Reshaping a nanobody against a Streptomyces peptidase inhibitor

The starting design is a 115-residue nanobody (VHH), modelled against a Streptomyces protein of peptidase inhibitor family I36. The target sequence may represent a single domain of that protein.

Target: MLASVALAAGGTVATATPASAAQACPADNLCLYASTGFNNMGLRTVKTSECFQLAFYNLIDGDGILSYRNNLSVKAVLWHTSNVNLEWVADGTISAGSFSSNTSGNFSDAVLVCTGGRSPYWSQA

Starting nanobody: QLQLVESGGGLVQAGGSMRLSCAASRNIRSSLIGWHRQAPGKQRELVAKIQGSNTYPADSVKGRFTISRDNTKNTVYLQMNSLKVEDTAVYYCAAVDSLPRYLYWGQGTQVTVSS

Predicted structure:
Amino acid sequence: MLASVALAAGGTVATATPASAAQACPADNLCLYASTGFNNMGLRTVKTSECFQLAFYNLIDGDGILSYRNNLSVKAVLWHTSNVNLEWVADGTISAGSFSSNTSGNFSDAVLVCTGGRSPYWSQA
Amino acid sequence: QLQLVESGGGLVQAGGSMRLSCAASRNIRSSLIGWHRQAPGKQRELVAKIQGSNTYPADSVKGRFTISRDNTKNTVYLQMNSLKVEDTAVYYCAAVDSLPRYLYWGQGTQVTVSS
């Protein structure tokens, strides 16, 4: 009962459950976070057919994307490059409507995200 | 960021030769650079790559195509000899930056080999 009433008091927000710095992902947005538990948002986008370089959003350091919410109606695919073949390699797909509070570093090699099946070859940096 | 601009494509008769150039917008001394091609209705394929002084042509062009670089001009070349009609494609220059390891891709240059 304690934390929900504190909004009226002003000054400090006393919270019991939302003590994490979770950052809400608006409807119809893809949100990618650099920390677990939906913290440290790096990318937020409404674009349903676009590619984004993750380095510009501070999403490549350490284990990369550590949590996500995909409130878009389309999937997002994560990509890294193959130095051997000079090609894009998919790391995995974030399905429309899906979320994860902890990716366990599954996207740690990713450098690009593309929504709506957009080809990484059309991303043009 | 890295920009790549291909040039040198055009029409050539089978058995002929052509040199493609890929001009980079900055220093490529430590980059892995290569050429892909895509023929109409076909998937892209790696043609050749270069890293440092080591070159790696694909089997389909080995002995006919040579990749090289001039680091003072930030340019990579693809010398194509003994051209065949099946070499007709759009040729794309590609480079992988060292940090982050992002793939850069040119807009391509058309090579058409007529019989």

All structures and changes in binding described here come from computer prediction, with nothing measured at the bench. Residues are numbered sequentially along each chain, without an antibody numbering scheme.

The nanobody gathers around target L86, which is contacted by binder L32 in CDR1, H36 and L46 in the framework, and V96 and L103 in CDR3. Binder H36 also hydrogen bonds to the backbone of target N85 and L86, and K49 in CDR2 to that of target V84. In CDR3, the backbone of R101 bonds to target T81, Y102 rests against target Q53 and V111, and L103 extends to target T81, E87 and W88. Framework residues R44 and W105 meet target Y121.

Each mutant is built from the best design so far, called the reference, and compared with it. All swaps are in the binder.

What happens when G34M in CDR1 is paired with R101Q in CDR3? Computed binding goes down sharply. In the reference, G34 only grazes target L86, while R101 bonds through its backbone to target T81. The mutant cannot be placed reliably on the target, so its contacts are unknown. Methionine may need more room than the glycine site offers, or the arginine side chain may matter, but the swaps cannot be judged separately.

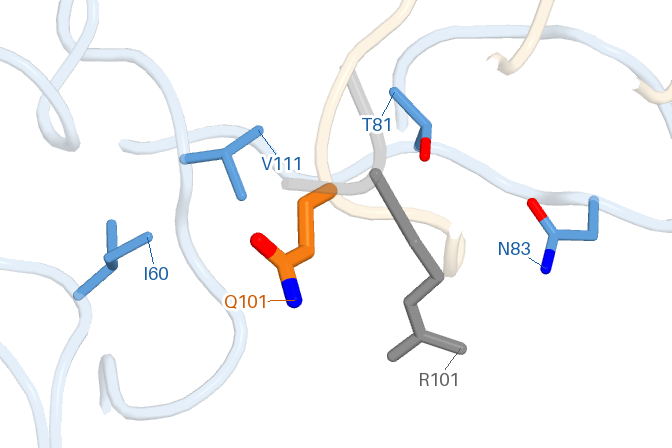
R101Q is shown with the mutant laid onto the reference pose, the old side chain in gray, the new one in orange, and target I60, T81, N83 and V111 in blue. These views use one predicted model apiece and draw its polar contacts as dashes; the text goes by what most predictions agree on, which may be fewer bonds.

How do the neighbouring CDR3 swaps Y102F and L103P fare? Together they are predicted to be strongly deleterious. Y102 originally lies against target Q53 and V111, and L103 against target T81, L86, E87 and W88, but no dependable arrangement emerges for the mutant. Proline is a plausible cause, since it shortens a well-connected side chain and restricts the backbone, although this pair does not isolate it.

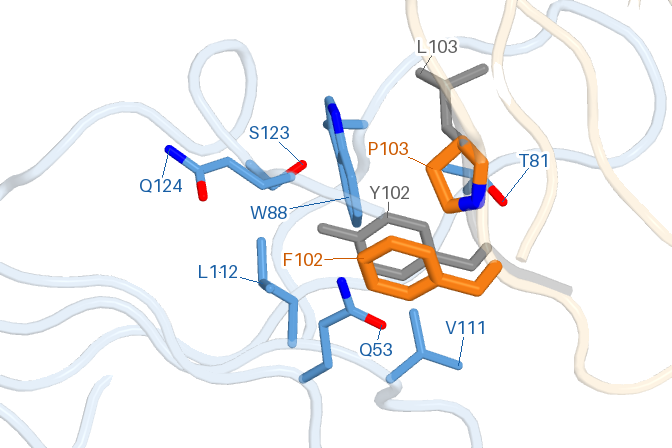
Y102F and L103P are shown with target Q53, T81, W88, V111, L112, S123 and Q124.

What does P100L do in CDR3? It is predicted to be beneficial, and the mutant becomes the reference. Proline makes only glancing contact with target A55 and I60, and leucine extends that light touch to Q53 and V111. Next door, binder R101 gains a hydrogen bond to the backbone of target I60 and a contact with V111. The benefit may therefore come from freeing the loop to settle differently, more than from burying the leucine.

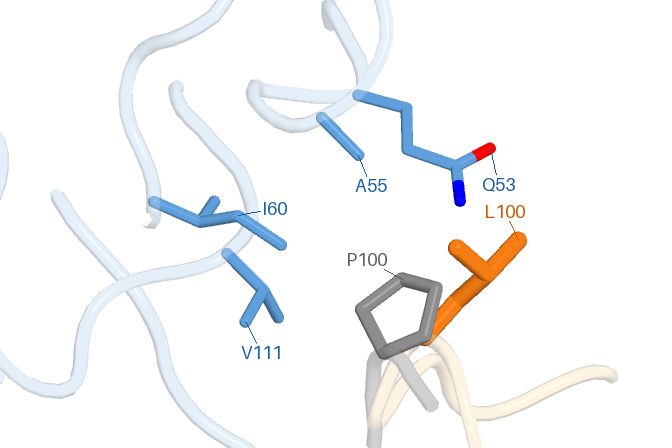
P100L is shown with target Q53, A55, I60 and V111.

What follows from V96L, earlier in CDR3? Computed binding goes up, and the swap joins P100L in the reference. Valine contacts target L86, while the longer leucine keeps that contact and also reaches T81 and N83. The extra nonpolar reach probably fills space beside target L86. The gain comes even though binder R101 loses its hydrogen bond to target I60.

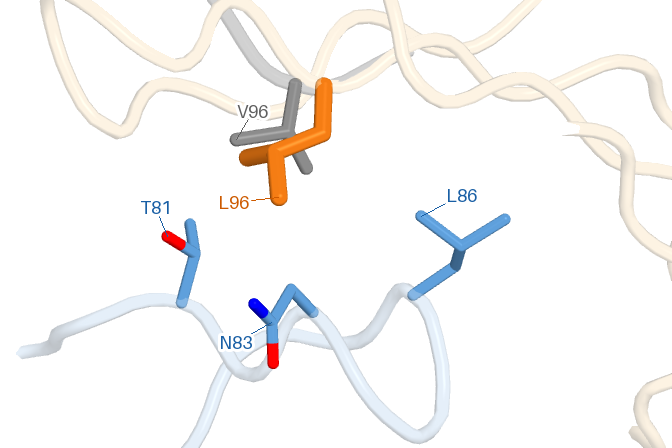
V96L appears beside target T81, N83 and L86.

How does the interface respond to L32K in CDR1? The swap is predicted to be deleterious and is not kept. Leucine lies against target N83 and L86, whereas lysine retains only L86. Binder K49 also loses a hydrogen bond that it makes in the reference to the backbone of target N83. A new contact between binder Q1 and target F56, and the return of the bond from binder R101 to target I60, do not compensate. A charged side chain probably suits the nonpolar cluster around target L86 poorly.

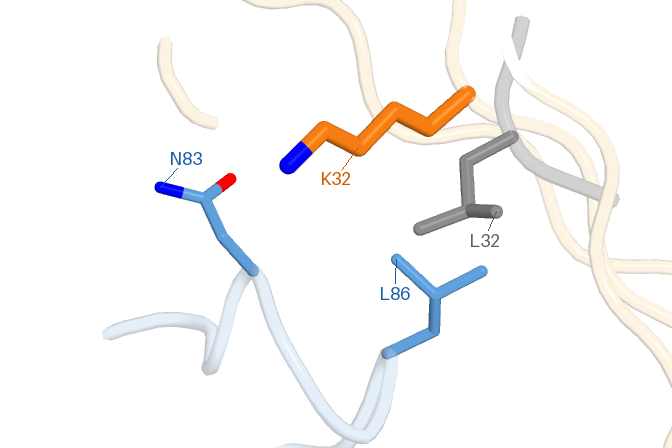
L32K is drawn with target N83 and L86.

What is the effect of Y102E in CDR3? Computed binding falls steeply, so tyrosine stays. In the current reference, Y102 lies against target Q53, W88 and L112 and hydrogen bonds to S123. Glutamate touches and hydrogen bonds to Q53 but gives up the other partners, and binder L96 loses contact with target L86. This suggests that a small, charged side chain cannot stand in for a ring over this largely nonpolar patch.

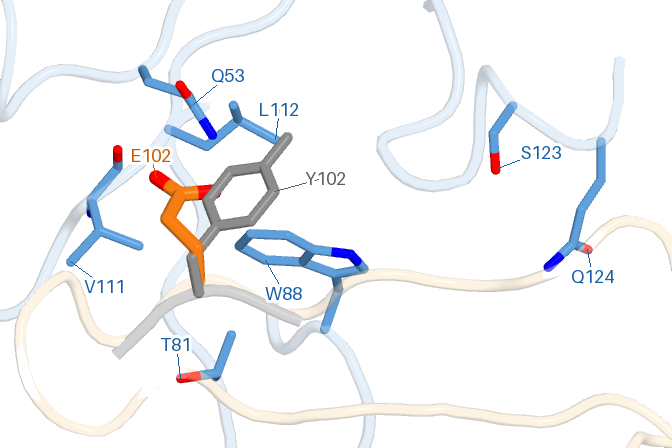
Y102E is shown among target Q53, T81, W88, V111, L112, S123 and Q124.

What comes of combining A94F and L103I, near opposite ends of CDR3? The pair is predicted to be highly deleterious. In the reference, A94 just brushes target L86, and L103 sits against target L86, E87 and W88. The mutant's placement is too uncertain to read contacts from. A bulky ring at 94 could crowd the interface, and isoleucine, which branches closer to the backbone, could fit less well at 103. Either or both may be responsible.

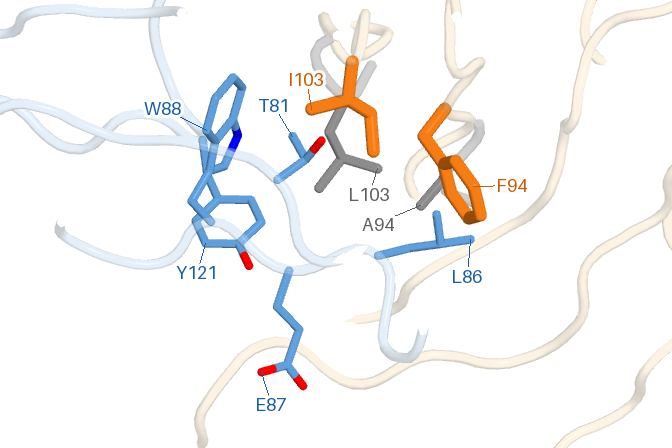
A94F and L103I appear with target T81, L86, E87, W88 and Y121.

How do S98L and Y102F behave together in CDR3? Computed binding rises, and both swaps enter the reference. S98 has no consistent target partner, while L98 lightly touches target N83. At 102, removing the hydroxyl ends the hydrogen bond to target S123, but the ring keeps Q53, W88 and L112 and adds V111 and Q124. Binder Y104 also gains contact with target Q124.

The broader ring contacts are a likely explanation, though neither swap is tested alone. Since F102 is accommodated here, suspicion for the earlier Y102F and L103P result falls more heavily on the proline.

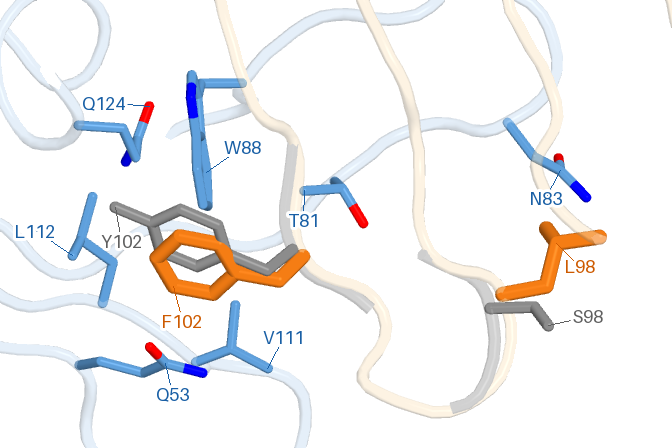
S98L and Y102F are shown with target Q53, T81, N83, W88, V111, L112 and Q124.

What about R29A in CDR1 together with L99R in CDR3? The combination is predicted to be neutral, and the reference stands. Neither position holds a lasting contact with the target before or after, which may be why removing a charge at one and adding it at the other matters little. The contact between binder Y104 and target Q124 disappears at no evident cost.

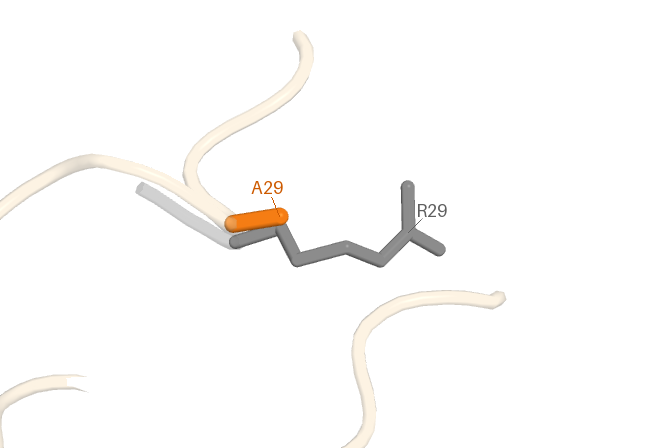
R29A is shown, with no target residue near enough to draw.

Where do the CDR3 swaps A94K and R101T lead? They bring a large drop in computed binding. In the reference, A94 skims target L86, while R101 bonds through its backbone to target T81, hydrogen bonds to the backbone of D109 and leans on V111. No trustworthy complex is predicted for the mutant. Lysine may put bulk and charge into a tight space, and threonine lacks arginine's reach, but their shares of the loss are unknown.

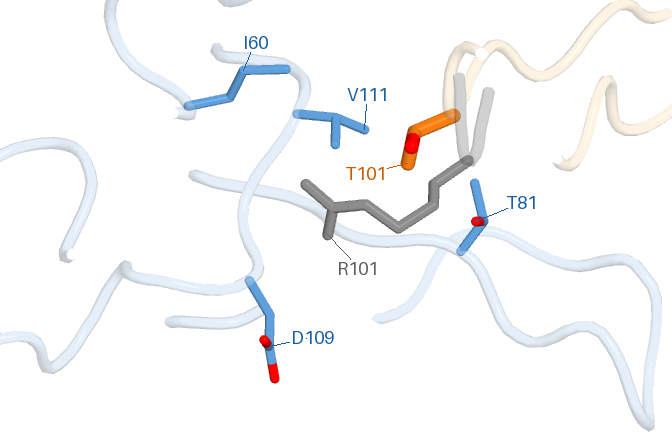
R101T is shown with the mutant laid onto the reference pose, near target I60, T81, D109 and V111.

What does K49N change in CDR2? Computed binding goes down, and lysine is retained. K49 hydrogen bonds to the backbone of target N83 and V84, whereas asparagine merely grazes V84 and L86. Binder L46 also loses contact with target L86, as does binder Y104 with target Q124. Asparagine can donate hydrogen bonds, but it is probably too short to deliver them to this target loop.

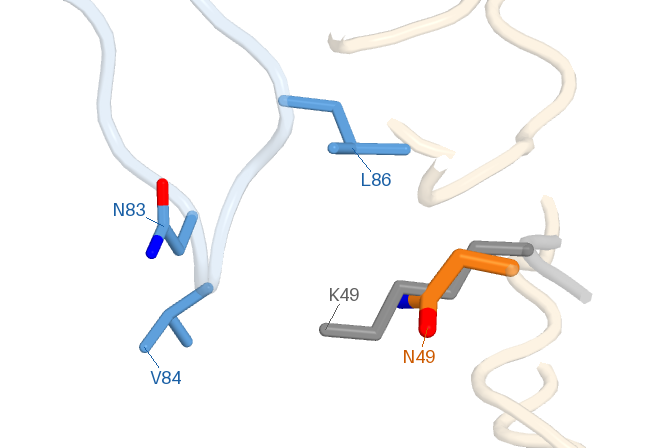
K49N is drawn beside target N83, V84 and L86.

How does CDR3 take R101Y with F102L? This mutant is predicted to be deleterious. Y101 preserves the backbone bond to target T81, which needs no particular side chain, but loses arginine's links to D109 and V111. L102 still meets target Q53 and V111 but no longer reaches W88, L112 or Q124. Both positions shed contacts, so both may contribute.

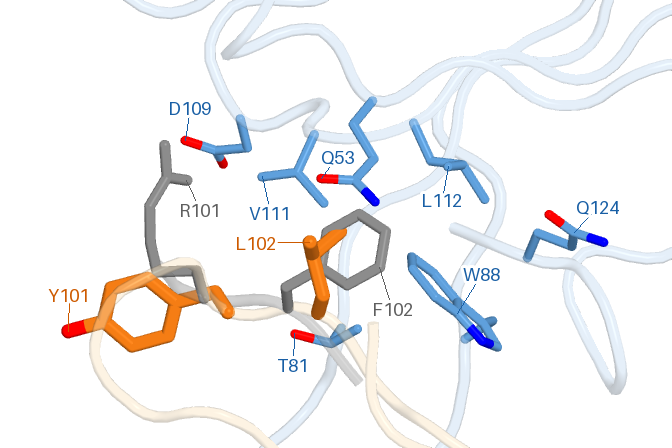
R101Y and F102L appear with target Q53, T81, W88, D109, V111, L112 and Q124.

What does F102V do on its own? It lowers computed binding, so phenylalanine stays. Valine keeps target Q53 and W88 but loses V111, L112 and Q124, and binder R101 loses its bond to the backbone of target D109. Nonpolar character alone seems insufficient at this CDR3 position, where the breadth of a ring appears to help span the patch.

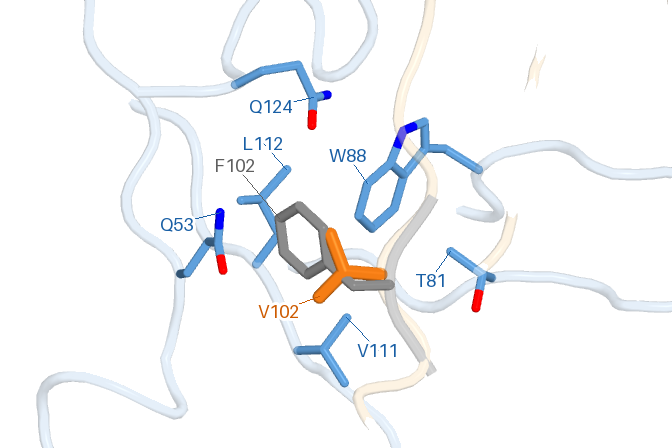
F102V is shown with target Q53, T81, W88, V111, L112 and Q124.

How does S53T in CDR2 compare with the reference? Computed binding is essentially unchanged, and the swap is not carried forward. Neither serine nor threonine engages the target consistently, so the added methyl group presumably has nothing to meet.

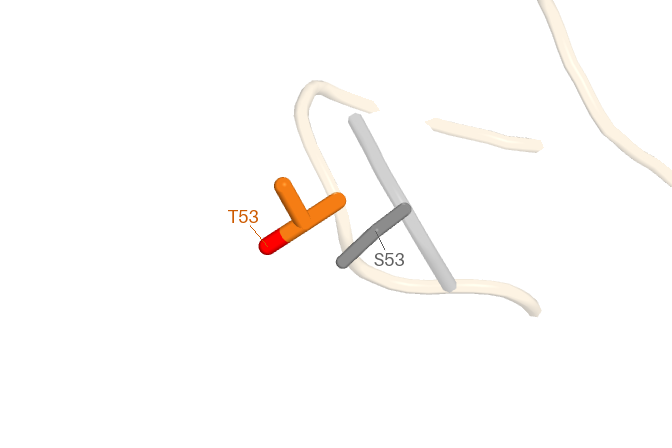
Binder swap S53T is shown, with no target residue within drawing distance.

What results from I33L in CDR1? The prediction is neutral, leaving the reference as it is. Both isomers make only marginal contact with target L86. Binder R44 gains a hydrogen bond to target Y121 and binder K49 gains contact with target L86, a reminder that added contacts in a model need not raise predicted binding.

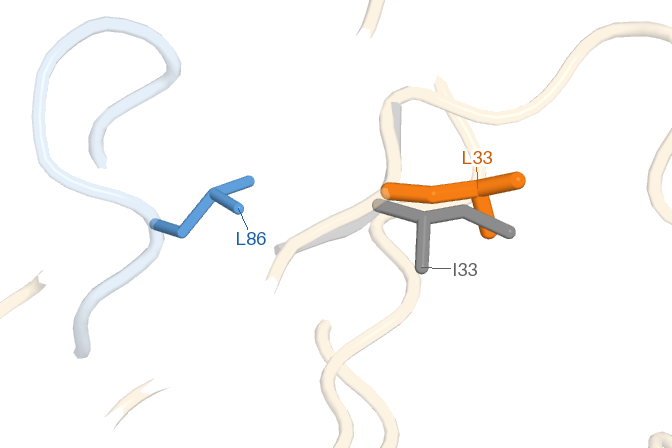
I33L is drawn next to target L86.

What happens with S30G in CDR1? Computed binding holds about level, and serine stays. Neither residue has a stable target partner. Binder Y104 again loses target Q124 without a clear penalty, suggesting that this contact contributes little.

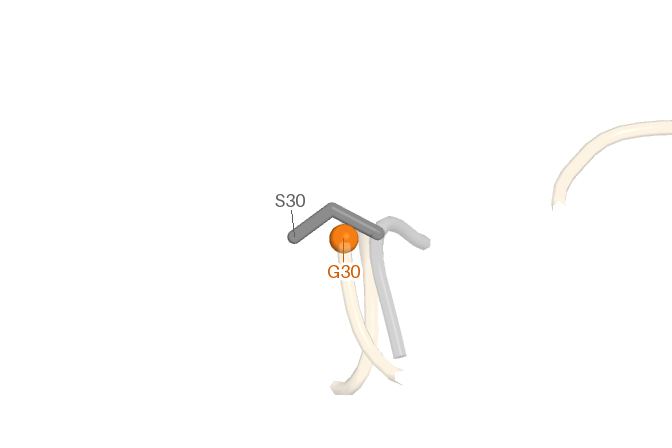
S30G is shown, with no target residue close enough to include.

And what does S30N do at the same position? It too is predicted to be neutral and is not adopted. Like serine, asparagine forms no persistent contact with the target. Hydrogen bonds appear from binder R44 to target Y121 and from the backbone of binder L103 to target Q124, but they bring no clear computed gain.

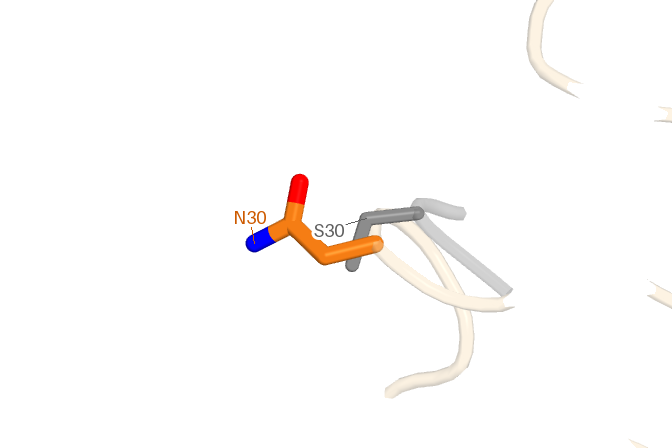
S30N is shown, with no target residue near enough to appear.

The best design overall carries V96L, S98L, P100L and Y102F, all in CDR3. Its computed binding is far better than that of the starting nanobody, and its interface is predicted with confidence.

Final nanobody: QLQLVESGGGLVQAGGSMRLSCAASRNIRSSLIGWHRQAPGKQRELVAKIQGSNTYPADSVKGRFTISRDNTKNTVYLQMNSLKVEDTAVYYCAALDLLLRFLYWGQGTQVTVSS

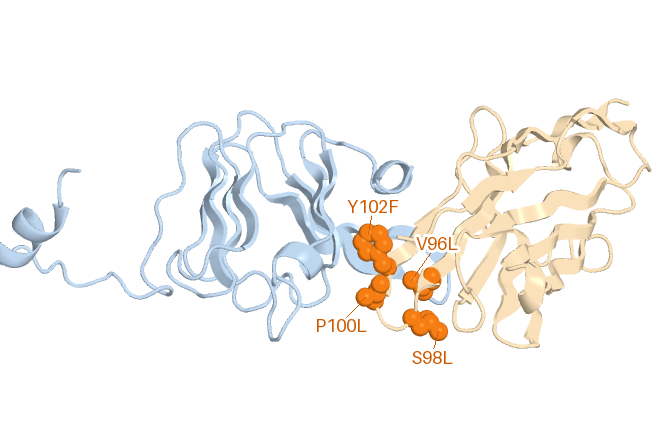
The whole final complex is shown with the target in pale blue, the binder in pale orange, and the side chains that differ from the start as orange spheres.

For this target, the predictions favor a largely nonpolar cluster around target L86, formed by binder L32, H36, L46, L96 and L103, with leucine preferred over valine at 96. They also favor an aromatic ring at binder 102, where phenylalanine spans target Q53, W88, V111, L112 and Q124, and leucine over proline at 100. Polar side chains appear useful where they reach the target's backbone: binder K49 to N83 and V84, binder R101 to D109, and binder H36 to N85 and L86. Binder R44 and W105 cover target Y121, although these, like H36 and L46, are never swapped.

The predictions argue against lysine at binder 32, glutamate or valine at 102, and shortening K49 to asparagine. Larger residues at 34 and 94 and replacements for R101 or L103 also look risky, though that evidence comes only from paired swaps. The swaps tried at 29, 30, 33, 53 and 99 make little computed difference. What the predictions reward is a close nonpolar fit around target L86 and W88, with polar side chains long enough to reach the neighbouring backbone.